# Redesigning a minibinder for a CRAL-TRIO domain protein

The target is a CRAL-TRIO domain-containing protein from Mesangiospermae.

Target sequence: MDQKHEMAVSKMRELVETQGIPTQKCLDQTFLRFLKAKSMNPEKAAKMFVEREKWREEFVPLGFIPESEIADQLGDKKIYLQGLTKIGQHPFLICISSRHFTSASKDPLQFKKFIVYLFDKAIASSFNEGKEIGNEKIMAAVDLKSFPYKSIDARGFTITFNLLKAYYPGRLGKMYMLNAPGFFVSFWRMFSVFLDKDIQERIIFVSSEKEKESFIKEIGGEILPEENGGQSKLIAVQDVIIHSQINDPMS

Starting binder: SLSEEEKKTLEYLYTNGEGQSGPIEVPVPKNVPLSKEFERKFGEAFEKYKKKFSELHNLEDLSEDEIFDKVESLQELFKPLMDITEEENRRAAQ

A model of the two together, with the target as the first chain:
């Protein structure tokens, strides 16, 4: 970490502590993610961090989301946590959208809890064997093969990306849209105007053979399911066991 | 072959607005003449969609519900575009 980054992190840490939040368990890399989200402005980054910490105390009082609170979403069996990518060793989430789908509008609070559960579990899975917390971007794919128009879940997308923007800055690596039908691309172009540019740039539609080859090379055939060019079985997110201790649990 | 109006409508269908390149990926058969009824109905529906889309402003500080409401209202205008296109595809496949 260079001297400019060290100075900004030190200033941000001071500002956060002035707000009454101890920072001794927070990694410098955590603060750097917030700084980058706020154009390296320590005052804005500290405000964002403090708001995130208050939100976590209220929304995740146990430090984790109990699976009993998200049973409907887990029951769809549409989200899989496949392991670490070949390039970058990032946790890889994949959604198989052709499966049963419980709309976010049915229970928006449960859906929000489910997304927090997914992000937290993916992050936790990247800490195996003492890996640094600051390098844990989440890689994602959504397989849209046979995806019907009526399954577009606008509230679900809105909840997901608002959480990323507000509370998980710097955590999205790339999100690959696989086998997207034309109506979904059109929906996405409309929806994307509500996204920050940095998030928009991380959304990758995979269509050409070159793009498919790049996707497989980056994620790795050992963790990709066969239908997406790999050799792995699907591992439902609820079936993943986390054995690692988390040093900076939510940052 | 296509009239000049039909060409303009198709070009509009494959353009998603201000400086963004690329088609609206609606599965319209490209090698079959499009009916005048399709072009009229799609054109009218797309103008409503484009107008609503152009009214978007002050997007930076919207709440979750405000974003959803705007997305939902646009999605309601987008659905007729899909329905009209699917009807034309069925006609063209006969």
């Amino acid at each position: 970490m260079d001297q400019k980054h060290e100075m900004a992190v030190s200033k941000m840490r001071e500002l956060v502590e002035t707000q009454g939040i101890p920072t001794q368990k927070c990694l410098d890399q955590t603060f750097l993610r917030f700084l980058k989200a706020k154009s390296m402005n320590p005052e804005k980054a500290a405000k964002m961090f403090v708001e995130r910490e208050k939100w976590r105390e209220e929304f995740v009082p146990l430090g984790f989301i109990p699976e009993s609170e998200i049973a409907d979403q887990l029951g769809d069996k549409k989200i899989y946590l496949q392991g670490l990518t070949k390039i970058g060793q990032h946790p890889f989430l994949i959604c198989i959208s052709s499966r049963h789908f419980t709309s976010a509008s049915k229970d928006p609070l449960q859906f929000k809890k489910f997304i927090v559960y997914l992000f937290d579990k993916a992050i936790a899975s990247s800490f195996n064997e003492g890996k640094e917390i600051g390098n844990e971007k989440i890689m994602a794919a959504v397989d849209l093969k046979s995806f019907p128009y009526k399954s577009i879940d606008a509230r679900g997308f809105t909840i997901t990306f608002n959480l990323l923007k507000a509370y998980y800055p710097g955590r999205l690596g790339k999100m690959y849209m696989l086998n997207a039908p034309g109506f979904f691309v059109s929906f996405w172009r409309m929806f994307s105007v509500f996204l920050d540019k940095d998030i928009q740039e991380r959304i990758i539609f995979v269509s050409s053979e070159k793009e498919k080859e790049s996707f497989i090379k980056e994620i790795g055939g050992e963790i990709l399911p066969e239908e997406n060019g790999g050799q792995s079985k699907l591992i439902a997110v609820q079936d993943v066991i986390i054995h690692s201790q988390i040093n900076d649990p939510m940052s | 072959s296509l009239s000049e109006e039909e060409k303009k409508t198709l070009e509009y269908l494959y353009t998603n607005g201000e400086g963004q390149s690329g088609p609206i990926e609606v599965p319209v058969p490209k090698n079959v003449p499009l009916s005048k009824e399709f072009e009229r109905k799609f054109g009218e529906a797309f103008e409503k969609y484009k107008k609503k889309f152009s009214e978007l402003h002050n997007l930076e500080d919207l709440s979750e519900d405000e974003i959803f409401d705007k997305v939902e209202s646009l999605q309601e205008l987008f659905k007729p575009l899909m329905d009209i296109t699917e009807e034309e595809n069925r006609r063209a496949a006969q």

All structures and outcomes here come from computational prediction, and none has been measured.

## E39L, F68L and E72D

In the binder's second helix, F68 rests against target A154 and R155, while E72 has no lasting contact. Neither does E39 in the first helix. How do these swaps compare with the start?

Prediction: The variant ranks higher and becomes the current lead. L68 lies against target R155 and T158, and D72 forms a salt bridge with R155. L39 makes no contact. The new charge pair may help, though no swap is tested alone.

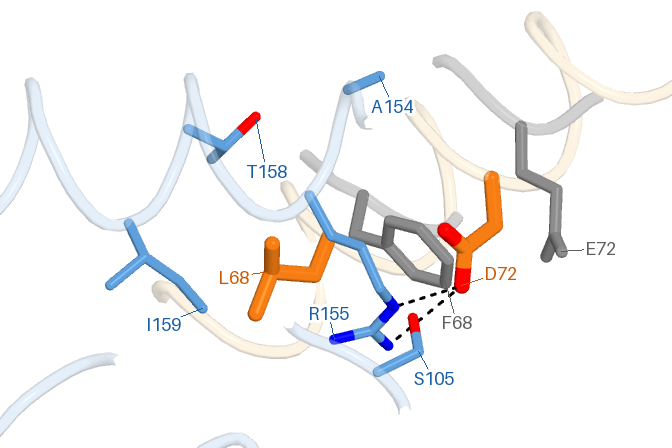
F68L and E72D near target A154, R155 and T158, with old side chains gray, new ones orange and target residues blue. Dashes in these pictures mark polar contacts in a single prediction; the text follows the consensus of the predictions, so the two can differ.

## K8R, E25T, D69A and P80T

Binder E25, on a strand, has a backbone hydrogen bond to target S186 and a salt bridge with R189. D69 grazes target R155; K8 and P80 have no partners. What follows from changing all four?

Prediction: Predicted affinity increases, and this becomes the current lead. T25 keeps the backbone bond without the salt bridge, and the other new residues make no contact. Binder Q75 now nestles against target I152 and A154, and F78 reaches I152. Removing a proline may let the second helix settle better.

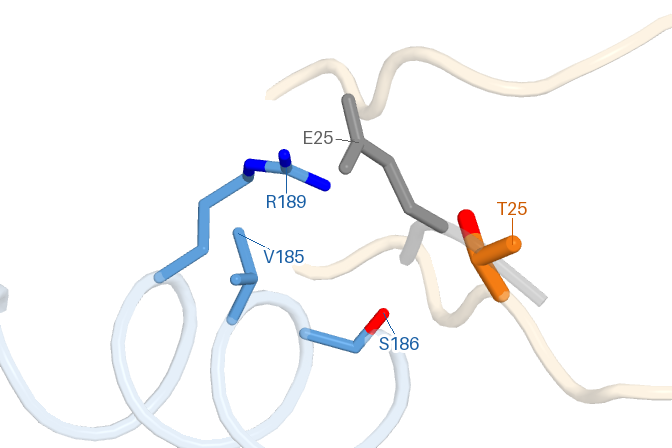
E25T beside target S186 and R189.

## S54A and H57K

Binder S54, in the first helix, and H57, in the following loop, do not engage the target. Do they matter?

Prediction: The ranking is essentially unchanged, so the lead stays. Neither replacement reaches the target, which probably explains the tolerance.

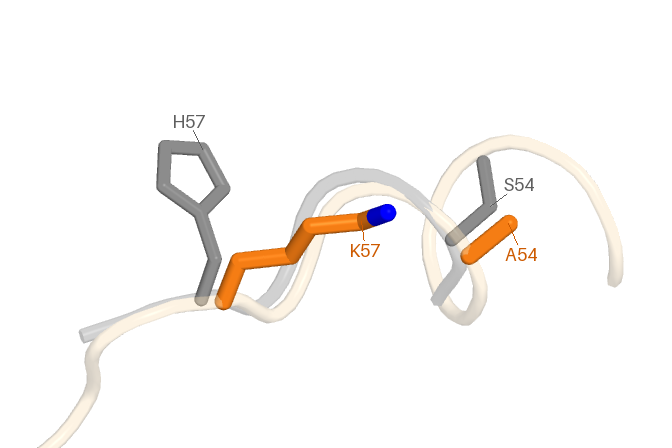
S54A and H57K, with no target residue close enough to show.

## G19S, L68R, F78V and K79Q

Binder F78 sits among target I152, F183, S186 and F187, while K79 hydrogen-bonds to the backbone of K150 and I152. L68 touches target R155 and T158; loop residue G19 has no partner. How does this combination fare?

Prediction: It is computed to be strongly unfavorable, with no reliable binding arrangement. Valine may underfill the phenylalanine's site, and arginine at 68 could repel target R155, but their effects cannot be separated.

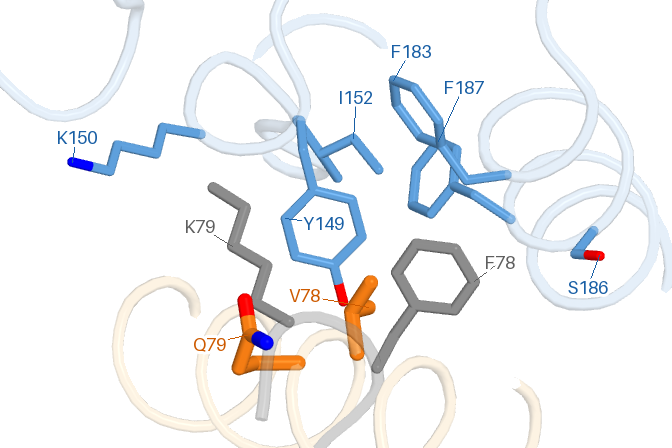
F78V and K79Q with target K150, I152, F183 and F187.

## Y49R and K79M

Y49, in the binder's first helix, leans on target M190, and K79 bonds to the target backbone. What happens when one gains a charge and the other loses it?

Prediction: The variant ranks lower. R49 leaves M190, and binder F53 loses target M190 and V193. M79 touches target Y149, K150 and I152, but lacks lysine's hydrogen-bonding amine. Either loss could be responsible.

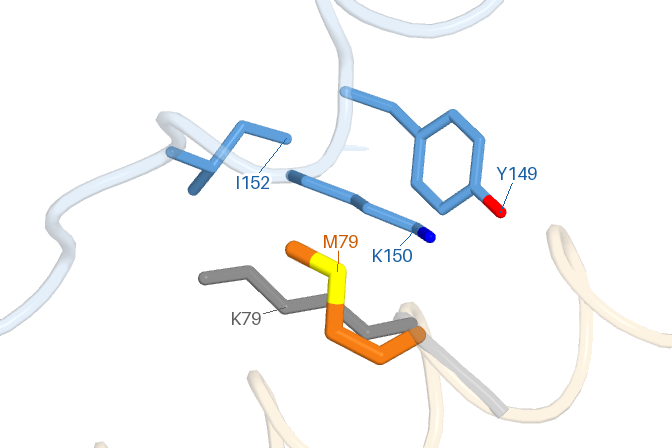
K79M near target Y149, K150 and I152.

## L68R, D72A, K79R and E86Q

Along the binder's second helix, L68 and D72 meet target R155, K79 bonds to K150 and I152, and E86 touches Y149. What comes of swapping them together?

Prediction: Predicted affinity decreases sharply. The binder docks differently, and none of the new residues holds a contact. Adding a positive charge and removing a negative one beside target R155 is a plausible cause.

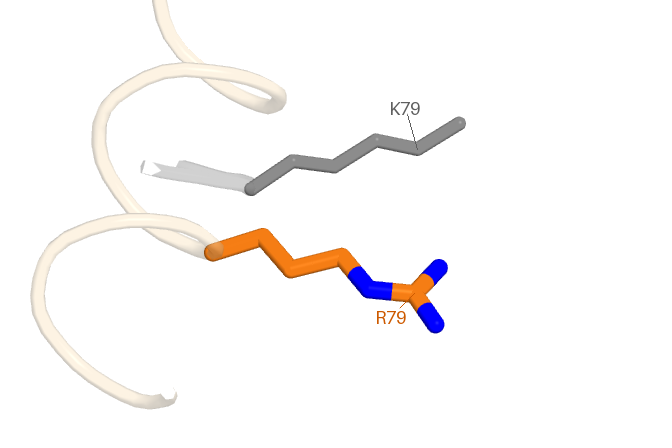
K79R in superimposed binders, with no target residue close enough to show.

## E6D, T25E and G43S

Binder T25 bonds through its backbone to target S186, while E6 and G43 have no partners. Does glutamate at 25, with these other swaps, make a difference?

Prediction: The variant ranks about level, and the lead is kept. E25 retains the bond and touches target G182; D6 and S43 make no contact. A backbone bond can plausibly accommodate either side chain.

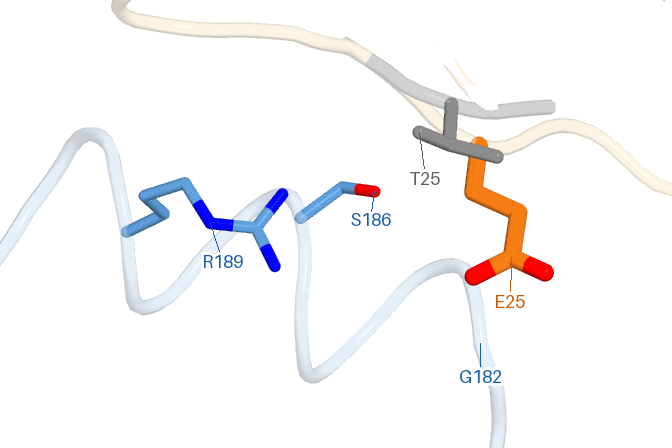
T25E with target G182, S186 and R189.

## Y49F and S54A

Binder Y49 touches target M190, and S54 has no partner. What does removing their hydroxyl groups do?

Prediction: Predicted affinity hardly moves, so the lead stands. F49 still meets M190, suggesting that the ring supplies this contact and the hydroxyl is dispensable.

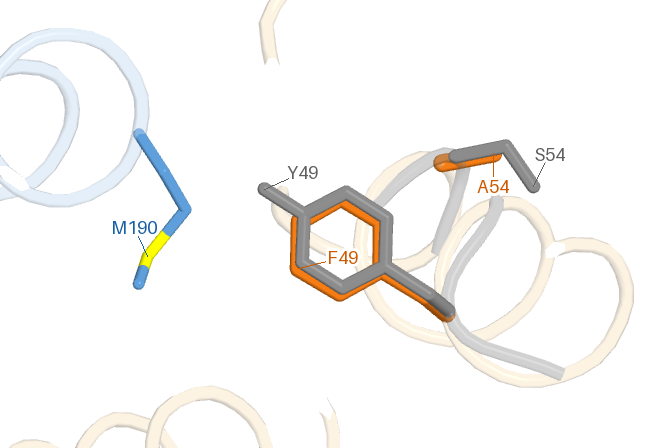
Y49F and S54A, shown with target M190.

## T25E, P27T and T80P

Binder T25 holds its backbone bond to target S186, while strand residue P27 and helix residue T80 lack contacts. How does exchanging one proline for another, alongside T25E, play out?

Prediction: The combination is computed to be unfavorable. E25 regains its salt bridge with target R189, but binder Q75 loses I152 and A154. Since T25E was tolerated earlier, suspicion falls on the other swaps, especially a proline that could distort the helix.

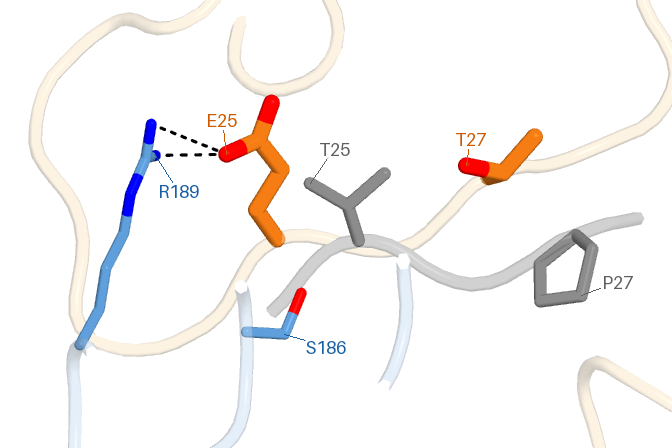
T25E and P27T near target S186 and R189.

## I24A, E64D and L74N

Binder L74 covers target M190 and F194, E64 pairs with K112 and hydrogen-bonds to N162, and I24 brushes S186. How do these replacements rank?

Prediction: They rank far lower. A24 makes no contact, D64 only grazes target N162, and N74 keeps F194 but loses M190. Aspartate may be too short, and asparagine too polar for its greasy neighbors.

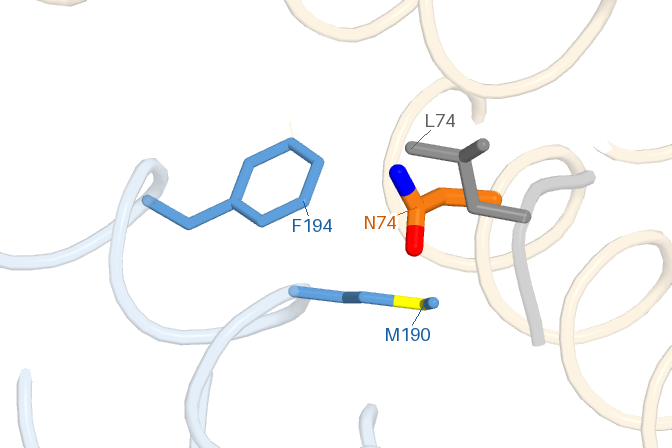
L74N beside target M190 and F194.

## P23Y, Q75Y and D83E

Binder Q75 touches target I152 and A154, bonding to the latter's backbone. D83 hydrogen-bonds to target Y149, and loop residue P23 skims S186. What do larger side chains do here?

Prediction: Predicted affinity decreases. Y23 forms a backbone bond with target R189, and Y75 bonds to the backbone of Y149, K150 and I152. However, E83 loses its bond and the binder shifts, giving up contacts with target S186, M190 and F194. The new bonds may come at the expense of overall fit.

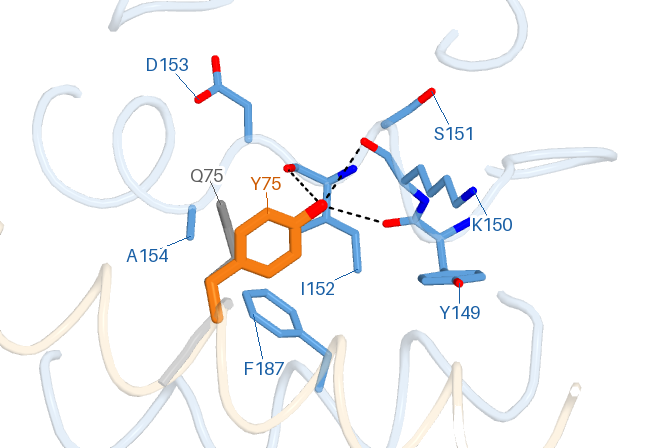
Q75Y near target Y149, K150, I152 and A154.

## E64R, F78E and D83E

Binder E64 pairs with target K112, F78 contacts a mostly hydrophobic site, and D83 bonds to Y149. How does the interface respond to this pattern of charges?

Prediction: The variant ranks much lower, and no dependable complex emerges. Glutamate at 78 would put a charge among nonpolar groups, while arginine at 64 could repel target K112.

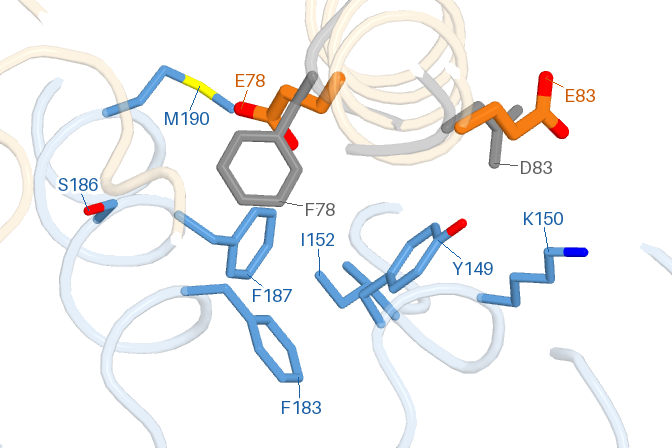
F78E and D83E overlaid on the lead's complex, near target Y149, I152, F183 and F187.

## L68F and M82F

Binder L68 lies against target R155 and T158, and M82 against Y149 and F183. How do aromatic rings suit these spots?

Prediction: The pair is computed to be unfavorable. Both keep their partners, and F68 adds target I159. Elsewhere, binder T25 loses its bond to S186, and different binder residues meet M190. The extra bulk may alter how the binder sits.

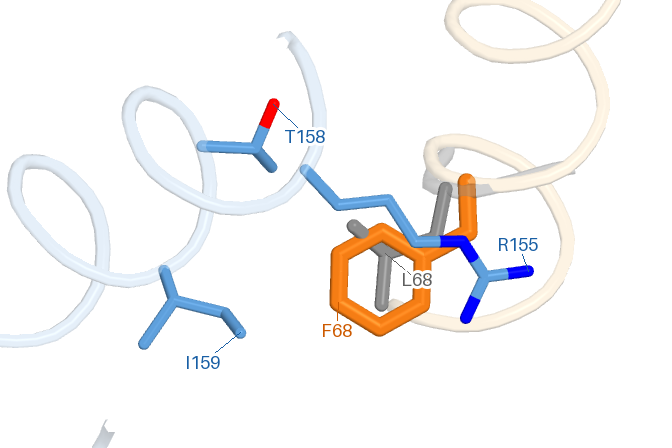
L68F with target R155, T158 and I159.

## L59A and D83A

Binder L59, in the loop between the helices, touches target F194, and D83 bonds to Y149. What is the effect of trimming both?

Prediction: Predicted affinity decreases greatly. A59 no longer reaches F194, and A83 cannot make the side-chain bond. Binder I67 and K70 also leave F194, so support probably weakens at both ends of the interface.

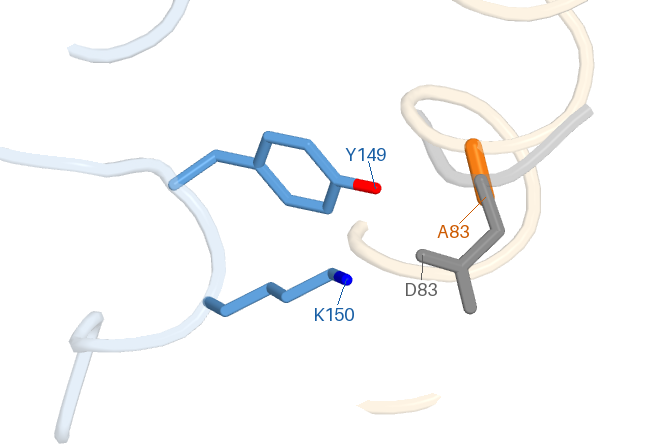
D83A near target Y149 and K150.

## L13P and S73E

Neither binder L13, in a loop, nor S73, in the second helix, has a regular target partner. What do proline and glutamate bring?

Prediction: The variant ranks far higher and becomes the current lead. Neither new residue contacts the target, but binder Q20 now touches V193, and P23 meets R189 with a backbone hydrogen bond. Proline may favor a useful loop shape, though the contacts do not establish a cause.

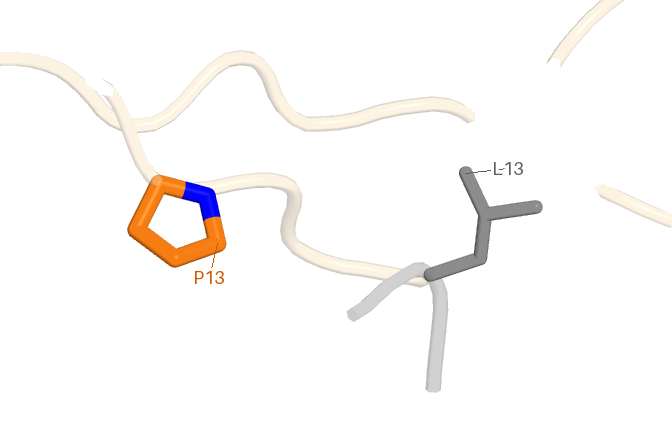
L13P in superimposed binders, with no target residue close enough to show.

## I67D, D72E, F78L and E86M

Binder I67 touches target F194, D72 pairs with R155, F78 sits by F183 and F187, and E86 grazes Y149. How does this set compare?

Prediction: It is computed to be highly unfavorable, leaving the binder's placement uncertain. Aspartate beside target F194 and the loss of the ring at 78 are both plausible culprits.

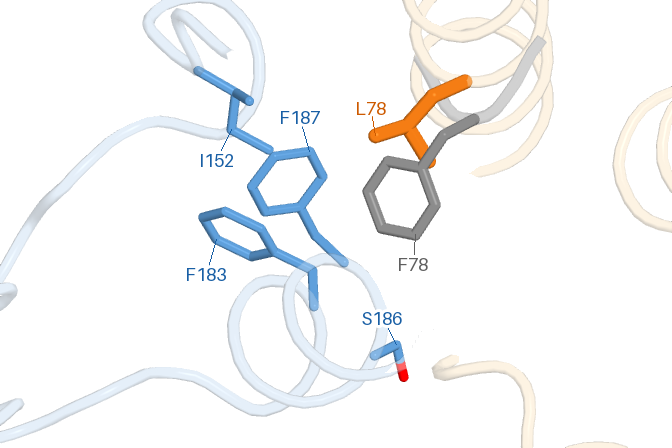
F78L overlaid on the lead's complex, with target I152, F183, S186 and F187.

## The best design

The L13P and S73E variant is best overall, ranking far above the start with a confidently predicted interface. It also carries K8R, E25T, E39L, F68L, D69A, E72D and P80T.

Final binder: SLSEEEKRTLEYPYTNGEGQSGPITVPVPKNVPLSKEFLRKFGEAFEKYKKKFSELHNLEDLSEDEILAKVDELQELFKTLMDITEEENRRAAQ

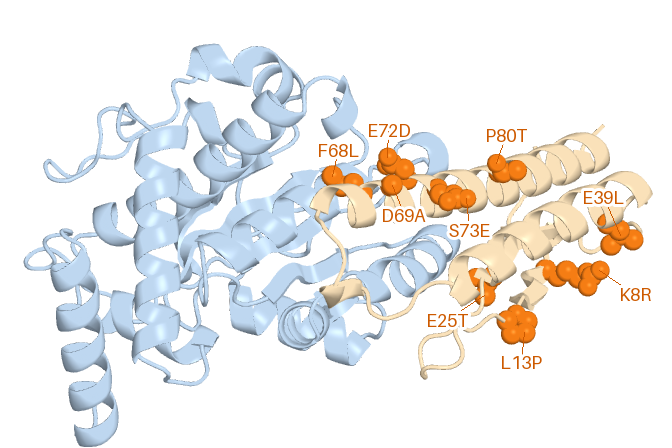
The final complex, with the target pale blue, the binder pale orange and changed side chains as orange spheres.

## What this target wants

The predictions favor nonpolar cover for target M190, F191, V193 and F194, supplied by binder F53, L56, L59, I67, V71 and L74, with an aromatic ring at 49. They also favor binder F78 against target I152, F183 and F187. Every variant replacing it ranks far lower, though always with other swaps.

Around this core, the favored binder residues are E64 for target N162, L68 and acidic D72 for R155, Q75 and K79 for the backbone around I152, and D83 for Y149. Binder positions 23 and 25 add backbone bonds to target R189 and S186, and proline at 13, paired with E73, may support that region.

The predictions argue against polar or undersized residues in the hydrophobic core, positive charges near target R155 or K112, proline at binder position 80, and extra bulk at 68, 75 or 82. Because the swaps came in groups, each of these preferences remains an inference.